# Designing a nanobody against a DinB family protein

The target is a DinB family protein from Bacteroidota. The binding site spans helices, strands and loops, and is rich in histidines and hydrophobic side chains.

Target sequence: MGIKQSFLTEFEKEIASTKKLIACIPNDKWDWKPHEKSMSLGELAKHITELTSWTANITEKDKLNFHTDYAPLTATTAAELLDLLDQYQALCKNALENFDDNRWMENWALTAGDHVIANLPKVVANRFIVNNHIYHHRGQLSVYLRILDVPIPGMYGPSADESKKSL

Starting nanobody: QVQLQESGGGLVQAGGSLRLSCAASGYLPSNTYRGWYRQAPGKEREFVAAIYYEGKTDYADSVKGRFTISRDNAKNTVYLQMNSLKPEDTAVYYCAALPLEDFHLFYWGQGTQVTVSS

Structure prediction before any mutation:
């Protein structure tokens, strides 16, 4: 199994799980924070969602420049984020399927104008900046929802809200 | 972790000037990128100005020569001096910080409204 097929398999499974969790977000709690130093629920959800799209840039481009290539999401509802995730799923699946596996060690740069924030092999960028980062924040999102008393789905096994066994 | 608070927005007539301020609270490393972005109704948030670690600055083409970003490290505050304001500068202005060790995670202020009337 080549590296792109491994990422494609991971992407399809993980975006399905991300969508299940995003779908649980109560829109009337969009601005709620667990602590004043924390992201709001909406900010966290938007950050998870926008990171999902970065796989396409990493595979198709040589850099992402925050001055020209970035706009933060303005979504205010879970439904808007789910629509974006559907679009990003199609975009990133196509980008990964068309990617040449020999290019994973080519560099990709994250910049803000002339300032270089990171310059990494594409495989490292897709692993750390995108995938690992999404999973980190997705863990935070499940805790946010638990604090808000929202039932949550299981990610890698059933949650307490899903423990349904025949008795 | 970092809280950013904008001030100095308001209503101004075309050709006028405003000065925006963005104070940071909490820990902000000395090599932190600081910037201003803006969002007009129905548009995406766009880059306006940035000041880098060594004081080098960058500007969007639409504001070059009219806007000046500056920083006061002692007050942990960045400023945006906006001169020769035009109606198309009407937007919510957001200050931003991008700490180097927190890849691509922007800290944003709540925004301040700037309205330029003809």
């Amino acid at each position: 199994m080549g590296i792109k097929q491994s990422f494609l398999t991971e992407f399809e499974k993980e975006i399905a799980s991300t969508k299940k969790l995003i779908a649980c977000i109560p829109n009337d709690k969009w601005d709620w924070k667990p602590h004043e130093k924390s992201m709001s629920l909406g900010e966290l959800a938007k950050h998870i969602t926008e990171l999902t799209s970065w796989t396409a840039n990493i595979t198709e481009k040589d850099k992402l420049n925050f001055h020209t290539d970035y706009a933060p999401l303005t979504a205010t509802t879970a439904a808007e984020l789910l629509d974006l995730l559907d679009q990003y799923q199609a975009l990133c699946k196509n980008a990964l399927e068309n990617f040449d596996d020999n290019r994973w060690m080519e560099n990709w740069a994250l910049t803000a104008g002339d300032h270089v924030i990171a310059n990494l092999p594409k495989v490292v960028a897709n692993r750390f900046i995108v995938n690992n980062h999404i999973y980190h924040h997705r863990g935070q999102l499940s805790v946010y929802l638990r604090i808000l008393d929202v039932p949550i789905p299981g990610m890698y096994g059933p949650s307490a809200d899903e423990s349904k066994k025949s008795l | 972790q970092v809280q950013l608070q904008e001030s100095g927005g308001g209503l101004v007539q075309a050709g006028g000037s405003l000065r925006l301020s963005c104070a940071a609270s909490g820990y902000l490393p000395s090599n932190t990128y600081r910037g201003w972005y803006r969002q007009a109704p129905g548009k995406e948030r766009e880059f306006v100005a940035a000041i880098y670690y060594e004081g080098k600055t960058d500007y969007a083409d639409s504001v070059k020569g009219r806007f000046t970003i500056s920083r006061d490290n002692a007050k942990n505050t960045v400023y945006l001096q906006m001169n020769s304001l035009k109606p198309e500068d009407t937007a919510v202005y957001y200050c931003a910080a991008l700490p180097l060790e927190d890849f691509h995670l922007f800290y944003w202020g709540q925004g301040t409204q700037v309205t330029v009337s003809s």

Every structure and effect described here comes from computer prediction, not measurement. Residues are numbered sequentially along each chain, rather than by an antibody scheme.

At the outset, the nanobody's CDR1 and CDR2 loops gather around the target's H67 and its A112 to H115 stretch. CDR3 lies across a largely hydrophobic surface that includes the target's F66, I117 and I129. Each trial makes one edit to the running best.

## The CDR3 loop

Which better describes the variant with H to W at position 104: a stronger binder than the running best, or a weaker one? Neither; it is predicted to bind equivalently. The histidine touches the target's H47 and H133, hydrogen bonding to the latter. Tryptophan loses the bond and H47 but rests against the target's L110, I129 and H133, while the binder's F103 lets go of I129. The exchange appears even, and histidine stays.

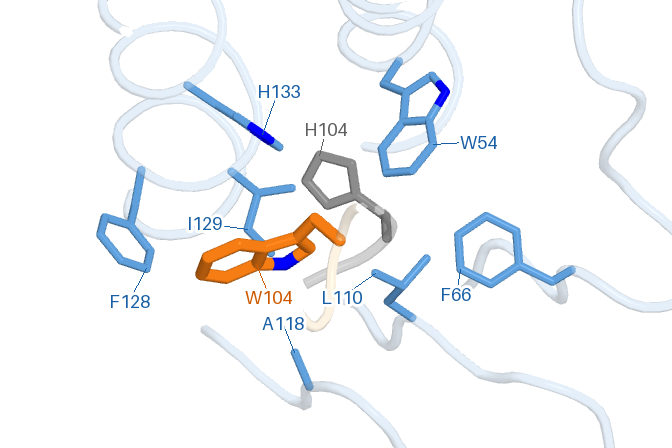
H to W at position 104 near the target's L110, I129 and H133, with the old side chain gray, the new one orange and target residues blue. Dashes in these pictures mark polar contacts in a single prediction; the discussion ignores those that don't recur across predictions.

Does L to D at position 98 outperform the running best? No, it is predicted to underperform badly. Leucine nestles against the target's F66 and I117, whereas the aspartate variant cannot be placed on the target with confidence. A charge is probably costly to bury among such greasy neighbors, so leucine remains.

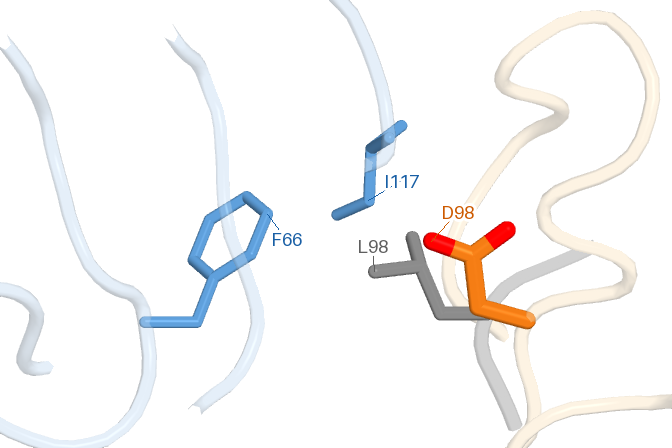
L to D at position 98, laid onto the earlier design's pose beside the target's F66 and I117.

## CDR1 and CDR2 around the target's H67

How does predicted affinity change with Y to F at position 33, in CDR1? It falls sharply. Tyrosine hydrogen bonds to the target's H67 and leans on both H67 and A112. Phenylalanine yields no reliable pose and is discarded. Since only a hydroxyl is removed, the hydrogen bond is the likely missing ingredient.

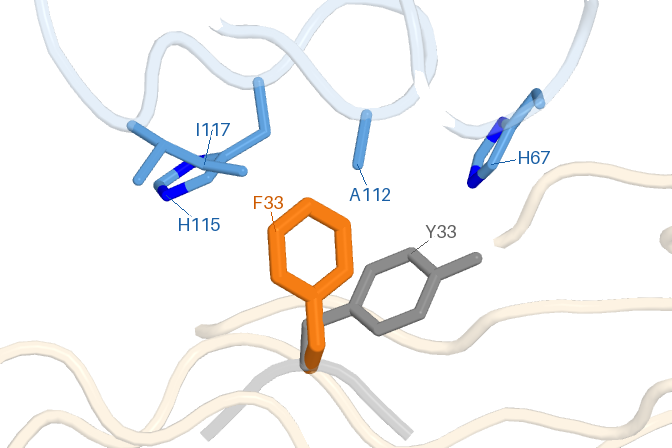
Y to F at position 33, with the target's H67, A112, H115 and I117.

If you tried Y to E at position 33, what would you anticipate for binding? The prediction is an improvement, and this becomes the running best. Glutamate gives up the target's A112 but keeps the contact and hydrogen bond with H67. Elsewhere, the binder's L100 reaches the target's I117, and its H104 parts from the target's H133. The ring is evidently dispensable, and a carboxylate may be the better partner for histidine.

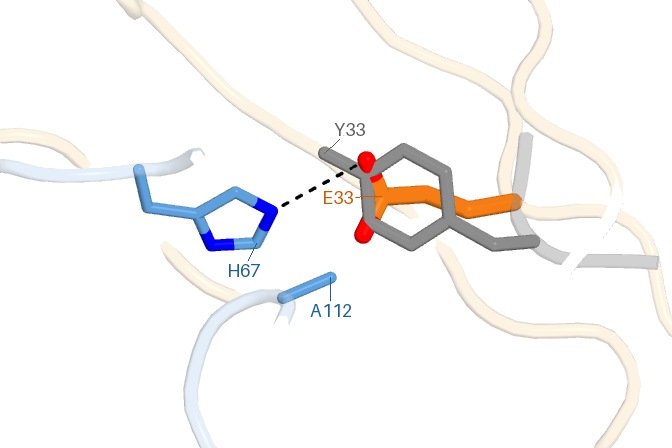
Y to E at position 33, with the target's H67 and A112.

Should D to E at position 58, in CDR2, be considered a gain-of-binding edit? No, it is predicted to lose binding. Both acids touch and hydrogen bond to the target's H67. The longer glutamate also reaches the target's G113 and bonds to the backbone of D114, but comes close to that residue's negative charge. The extra reach may be a poor fit here, and aspartate stays.

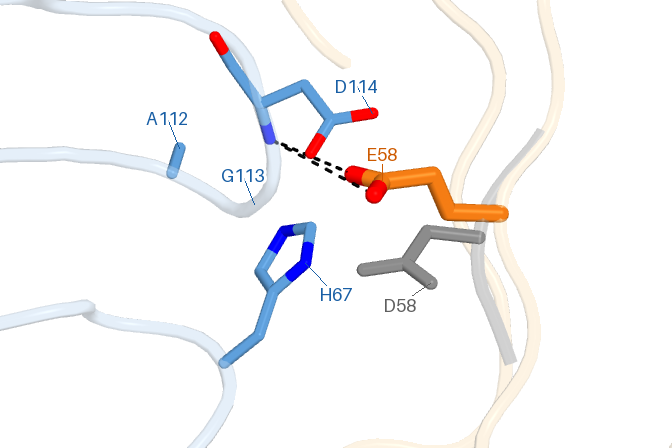
D to E at position 58, with the target's H67, G113 and D114.

## The aromatic positions of CDR3 and CDR2

Is the variant with F to Y at position 106, in CDR3, a stronger binder or a weaker one? A much weaker one, by prediction. Both rings lie against the target's F66 and Y70, but with tyrosine the nanobody shifts. Its framework residues E44 and R45 leave the target's A71 and P72, and its F103 trades the target's F128 for H133. The binder's Y27 and Y37 find new contacts, apparently without compensating. There may be no comfortable place for the hydroxyl, and phenylalanine is retained.

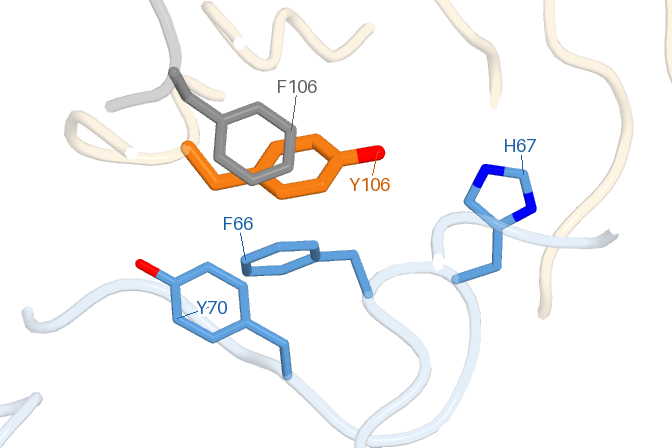
F to Y at position 106, with the target's F66, H67 and Y70.

Does Y to D at position 52, in CDR2, outperform the running best? Yes, it is predicted to, and it takes over as the running best. Tyrosine touches the target's H67 and H115 and hydrogen bonds to the backbone of A112. Aspartate makes no lasting contact, although the binder's framework Y37 now meets the target's P72. The contacts do not readily explain the gain; perhaps removing a bulky ring lets the nanobody settle better.

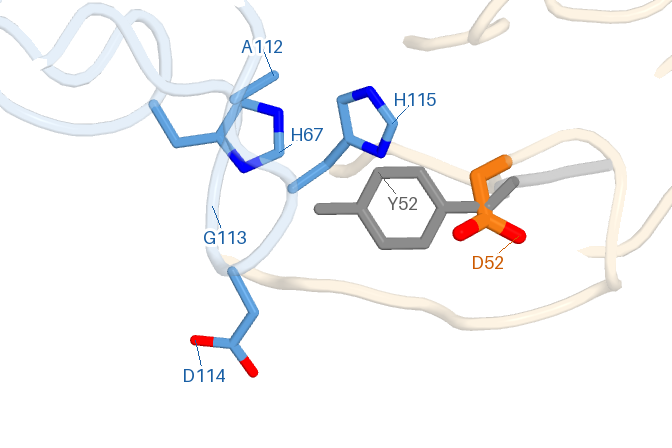
Y to D at position 52, with the target's H67 and its A112 to H115 stretch.

What happens to predicted affinity with F to Y at position 103, in CDR3? It holds steady. Phenylalanine sits among the target's I117, A118, F128 and I129, while tyrosine keeps only F128. That so much packing can go suggests that it is not decisive. The edit is not carried forward.

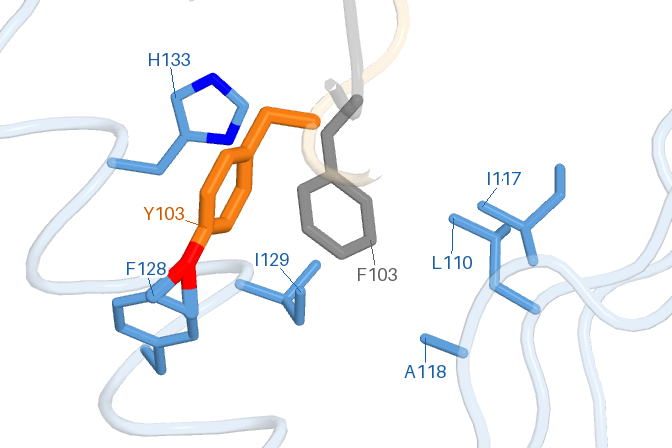
F to Y at position 103, with the target's I117, A118, F128 and I129.

## The side chains facing the target's H67 and F66

What would you anticipate from D to E at position 58, now that the binder carries D52? A predicted decline, so aspartate stays again. Glutamate preserves the contact and hydrogen bond with the target's H67, and the binder's Q1 gains a backbone bond to the target's E36. However, the binder's E33, Y37 and K56 lose their packing against the target's H67, P72 and D114, respectively. No close approach of like charges appears this time, so excess length explains the two results better than repulsion alone.

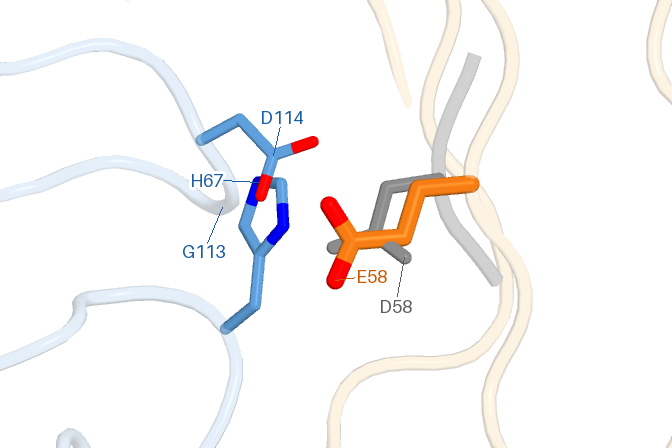
D to E at position 58, with the target's H67, G113 and D114.

Is L to M at position 98, in CDR3, a gain-of-binding edit? No, it is predicted to be neutral, and leucine is kept. Methionine touches the target's F66 just as leucine does, while contact with the target's H47 passes from the binder's L105 to its H104. Set beside the aspartate result, this suggests that hydrophobic character matters more than exact shape.

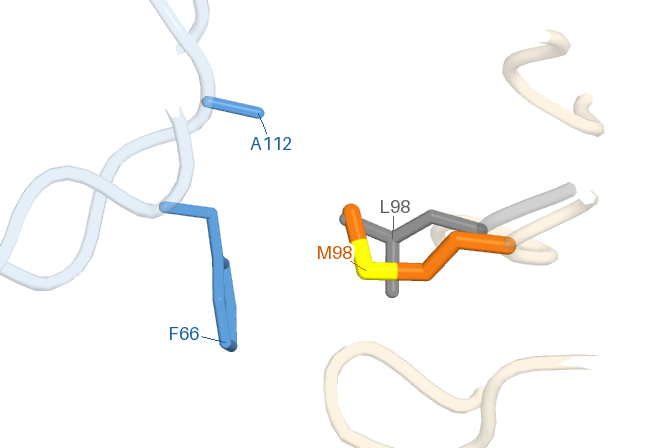
L to M at position 98, with the target's F66 and A112.

## CDR3 near the target's M39 and Y70

Does L to F at position 105 make a stronger binder or a weaker one? Neither; the two are expected to bind alike. Leucine touches the target's M39 and H47, and phenylalanine only M39. The larger side chain seems to be tolerated without adding anything, so the running best stands.

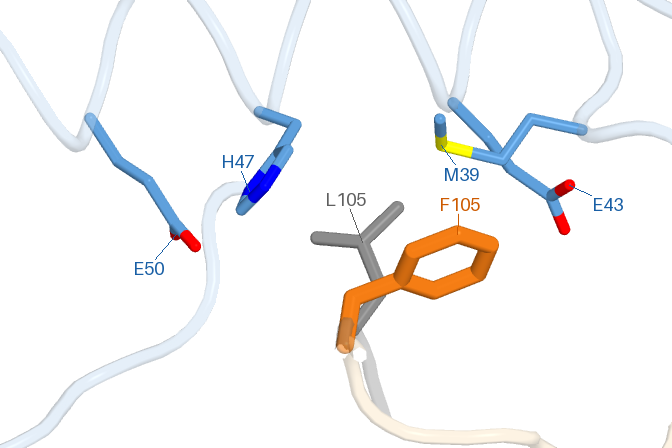
L to F at position 105, with the target's M39, E43, H47 and E50.

Does F to R at position 106 outperform the running best? No, it underperforms in the prediction and is dropped. Arginine abandons the target's F66 and Y70 to touch M39 and hydrogen bond to the backbone of K37. The binder's L105 moves from the target's H47 to Y70, its H104 picks up H47, and its Y37 loses the target's P72. These rearrangements apparently cannot replace a ring seated against two aromatic partners.

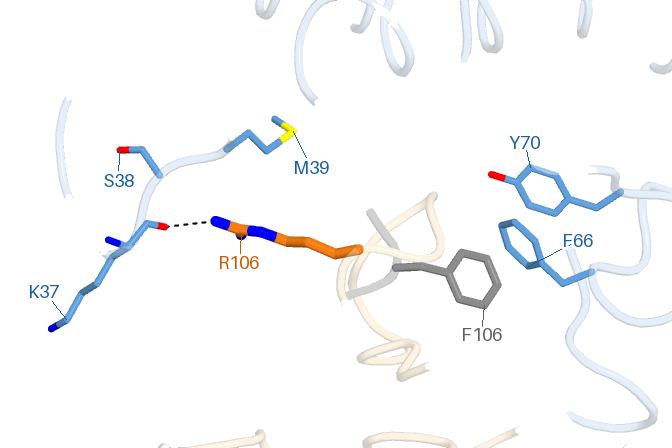
F to R at position 106, with the target's K37, M39, F66 and Y70.

## CDR1 at the target's H67

How does predicted affinity respond to E to T at position 33? It falls steeply, and glutamate remains. Glutamate touches and hydrogen bonds to the target's H67, whereas threonine holds no consistent contact. Threonine has a hydroxyl but is probably too short to deliver it. Together, the four residues seen here suggest that this position needs both reach and a polar tip.

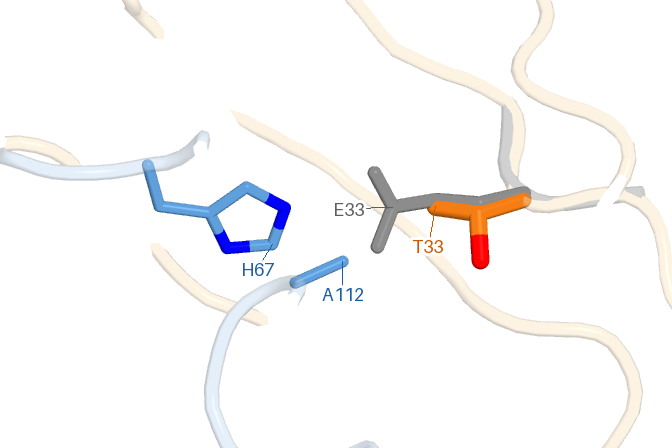
E to T at position 33, with the target's H67 and A112.

## The CDR3 stretch from 103 to 106

If you tried Y in place of L at position 105, what would you expect? Essentially no change in predicted binding. Tyrosine keeps the target's M39 and exchanges H47 for a contact and hydrogen bond with E43. The new bond may merely replace one that would otherwise form with water, and the edit is not adopted.

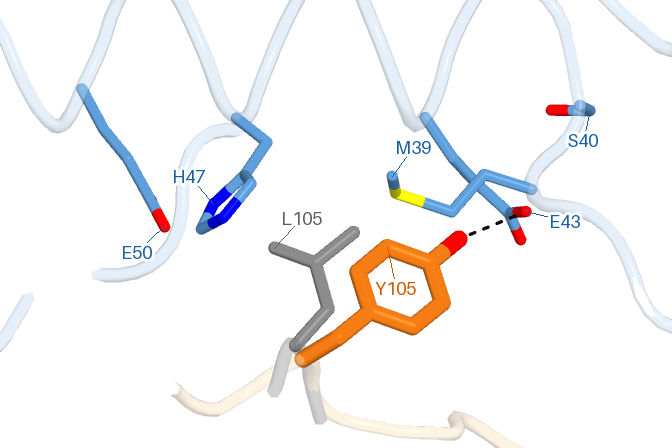
L to Y at position 105, with the target's M39, E43 and H47.

Should F to N at position 106 count as a gain-of-binding edit? No, it brings a large predicted loss and is set aside. Where phenylalanine rests on the target's F66 and Y70, the small, polar asparagine only grazes Y70. With tyrosine and arginine also faring worse, this spot appears to favor a wholly nonpolar ring.

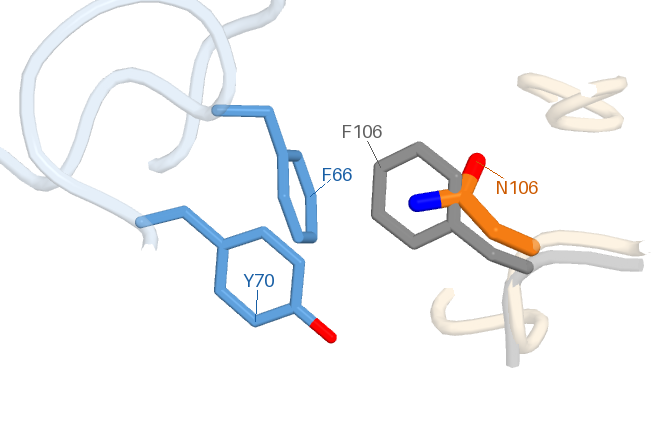
F to N at position 106, with the target's F66 and Y70.

Which describes L to T at position 105: stronger or weaker? Neither; predicted binding is equivalent, so leucine stays. Threonine keeps both of leucine's contacts, the target's M39 and H47, and the binder's Q1 adds a backbone bond to the target's E36. This position seems indifferent to considerable changes in size and polarity.

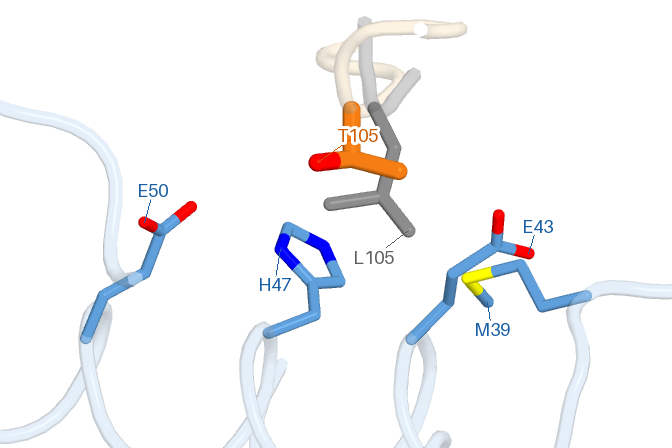
L to T at position 105, with the target's M39, E43, H47 and E50.

Does F to I at position 103 outperform the running best? No, they are predicted to perform alike, and phenylalanine is kept. Isoleucine holds on to the target's F128 and I129, loses I117 and A118, and gains L110. This hydrophobic patch appears to accept several shapes, aromatic or not.

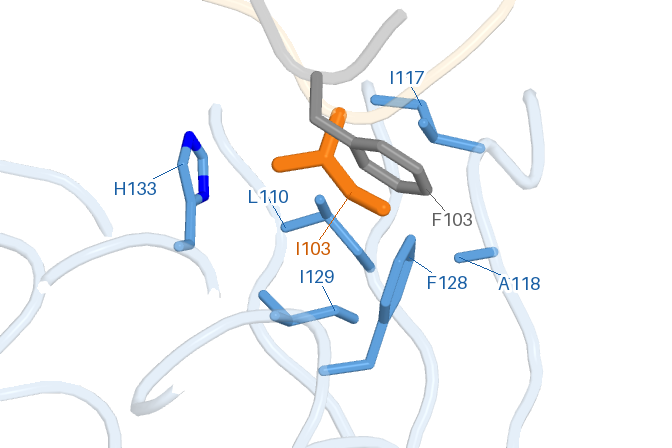
F to I at position 103, with the target's L110, I117, A118, F128 and I129.

## What the target wants from a binder

The overall best design carries two edits, Y to E at position 33 and Y to D at position 52. It is predicted to bind far better than the starting nanobody, with a confidently modelled interface.

Final sequence: QVQLQESGGGLVQAGGSLRLSCAASGYLPSNTERGWYRQAPGKEREFVAAIDYEGKTDYADSVKGRFTISRDNAKNTVYLQMNSLKPEDTAVYYCAALPLEDFHLFYWGQGTQVTVSS

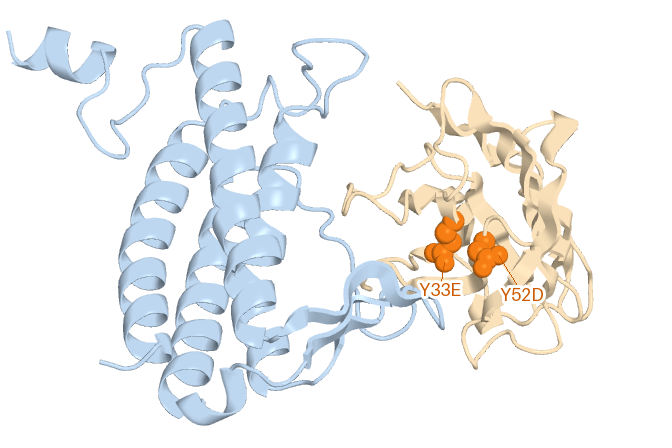
The final complex, with the target pale blue, the binder pale orange and the side chains that differ from the start as orange spheres.

The predictions favor a binder that holds two neighboring target residues, H67 and F66, with different chemistry. H67 calls for hydrogen bonds, best supplied here by glutamate at binder position 33 and the shorter aspartate at 58. F66 calls for nonpolar packing, from leucine or methionine at 98 and from phenylalanine at 106, which also covers the target's Y70. At binder position 52, aspartate is favored over tyrosine despite making no steady contact.

Binder positions 103, 104 and 105 tolerate every substitution tried, with no predicted benefit. The salt bridge from the binder's K56 to the target's D114 and the framework contacts around the target's P72 are present in the final model, but no edit tests them directly.

The predictions argue against a short or nonpolar side chain at binder position 33, a longer acid at 58, a negative charge at 98, and polar groups at 106, even a single added hydroxyl.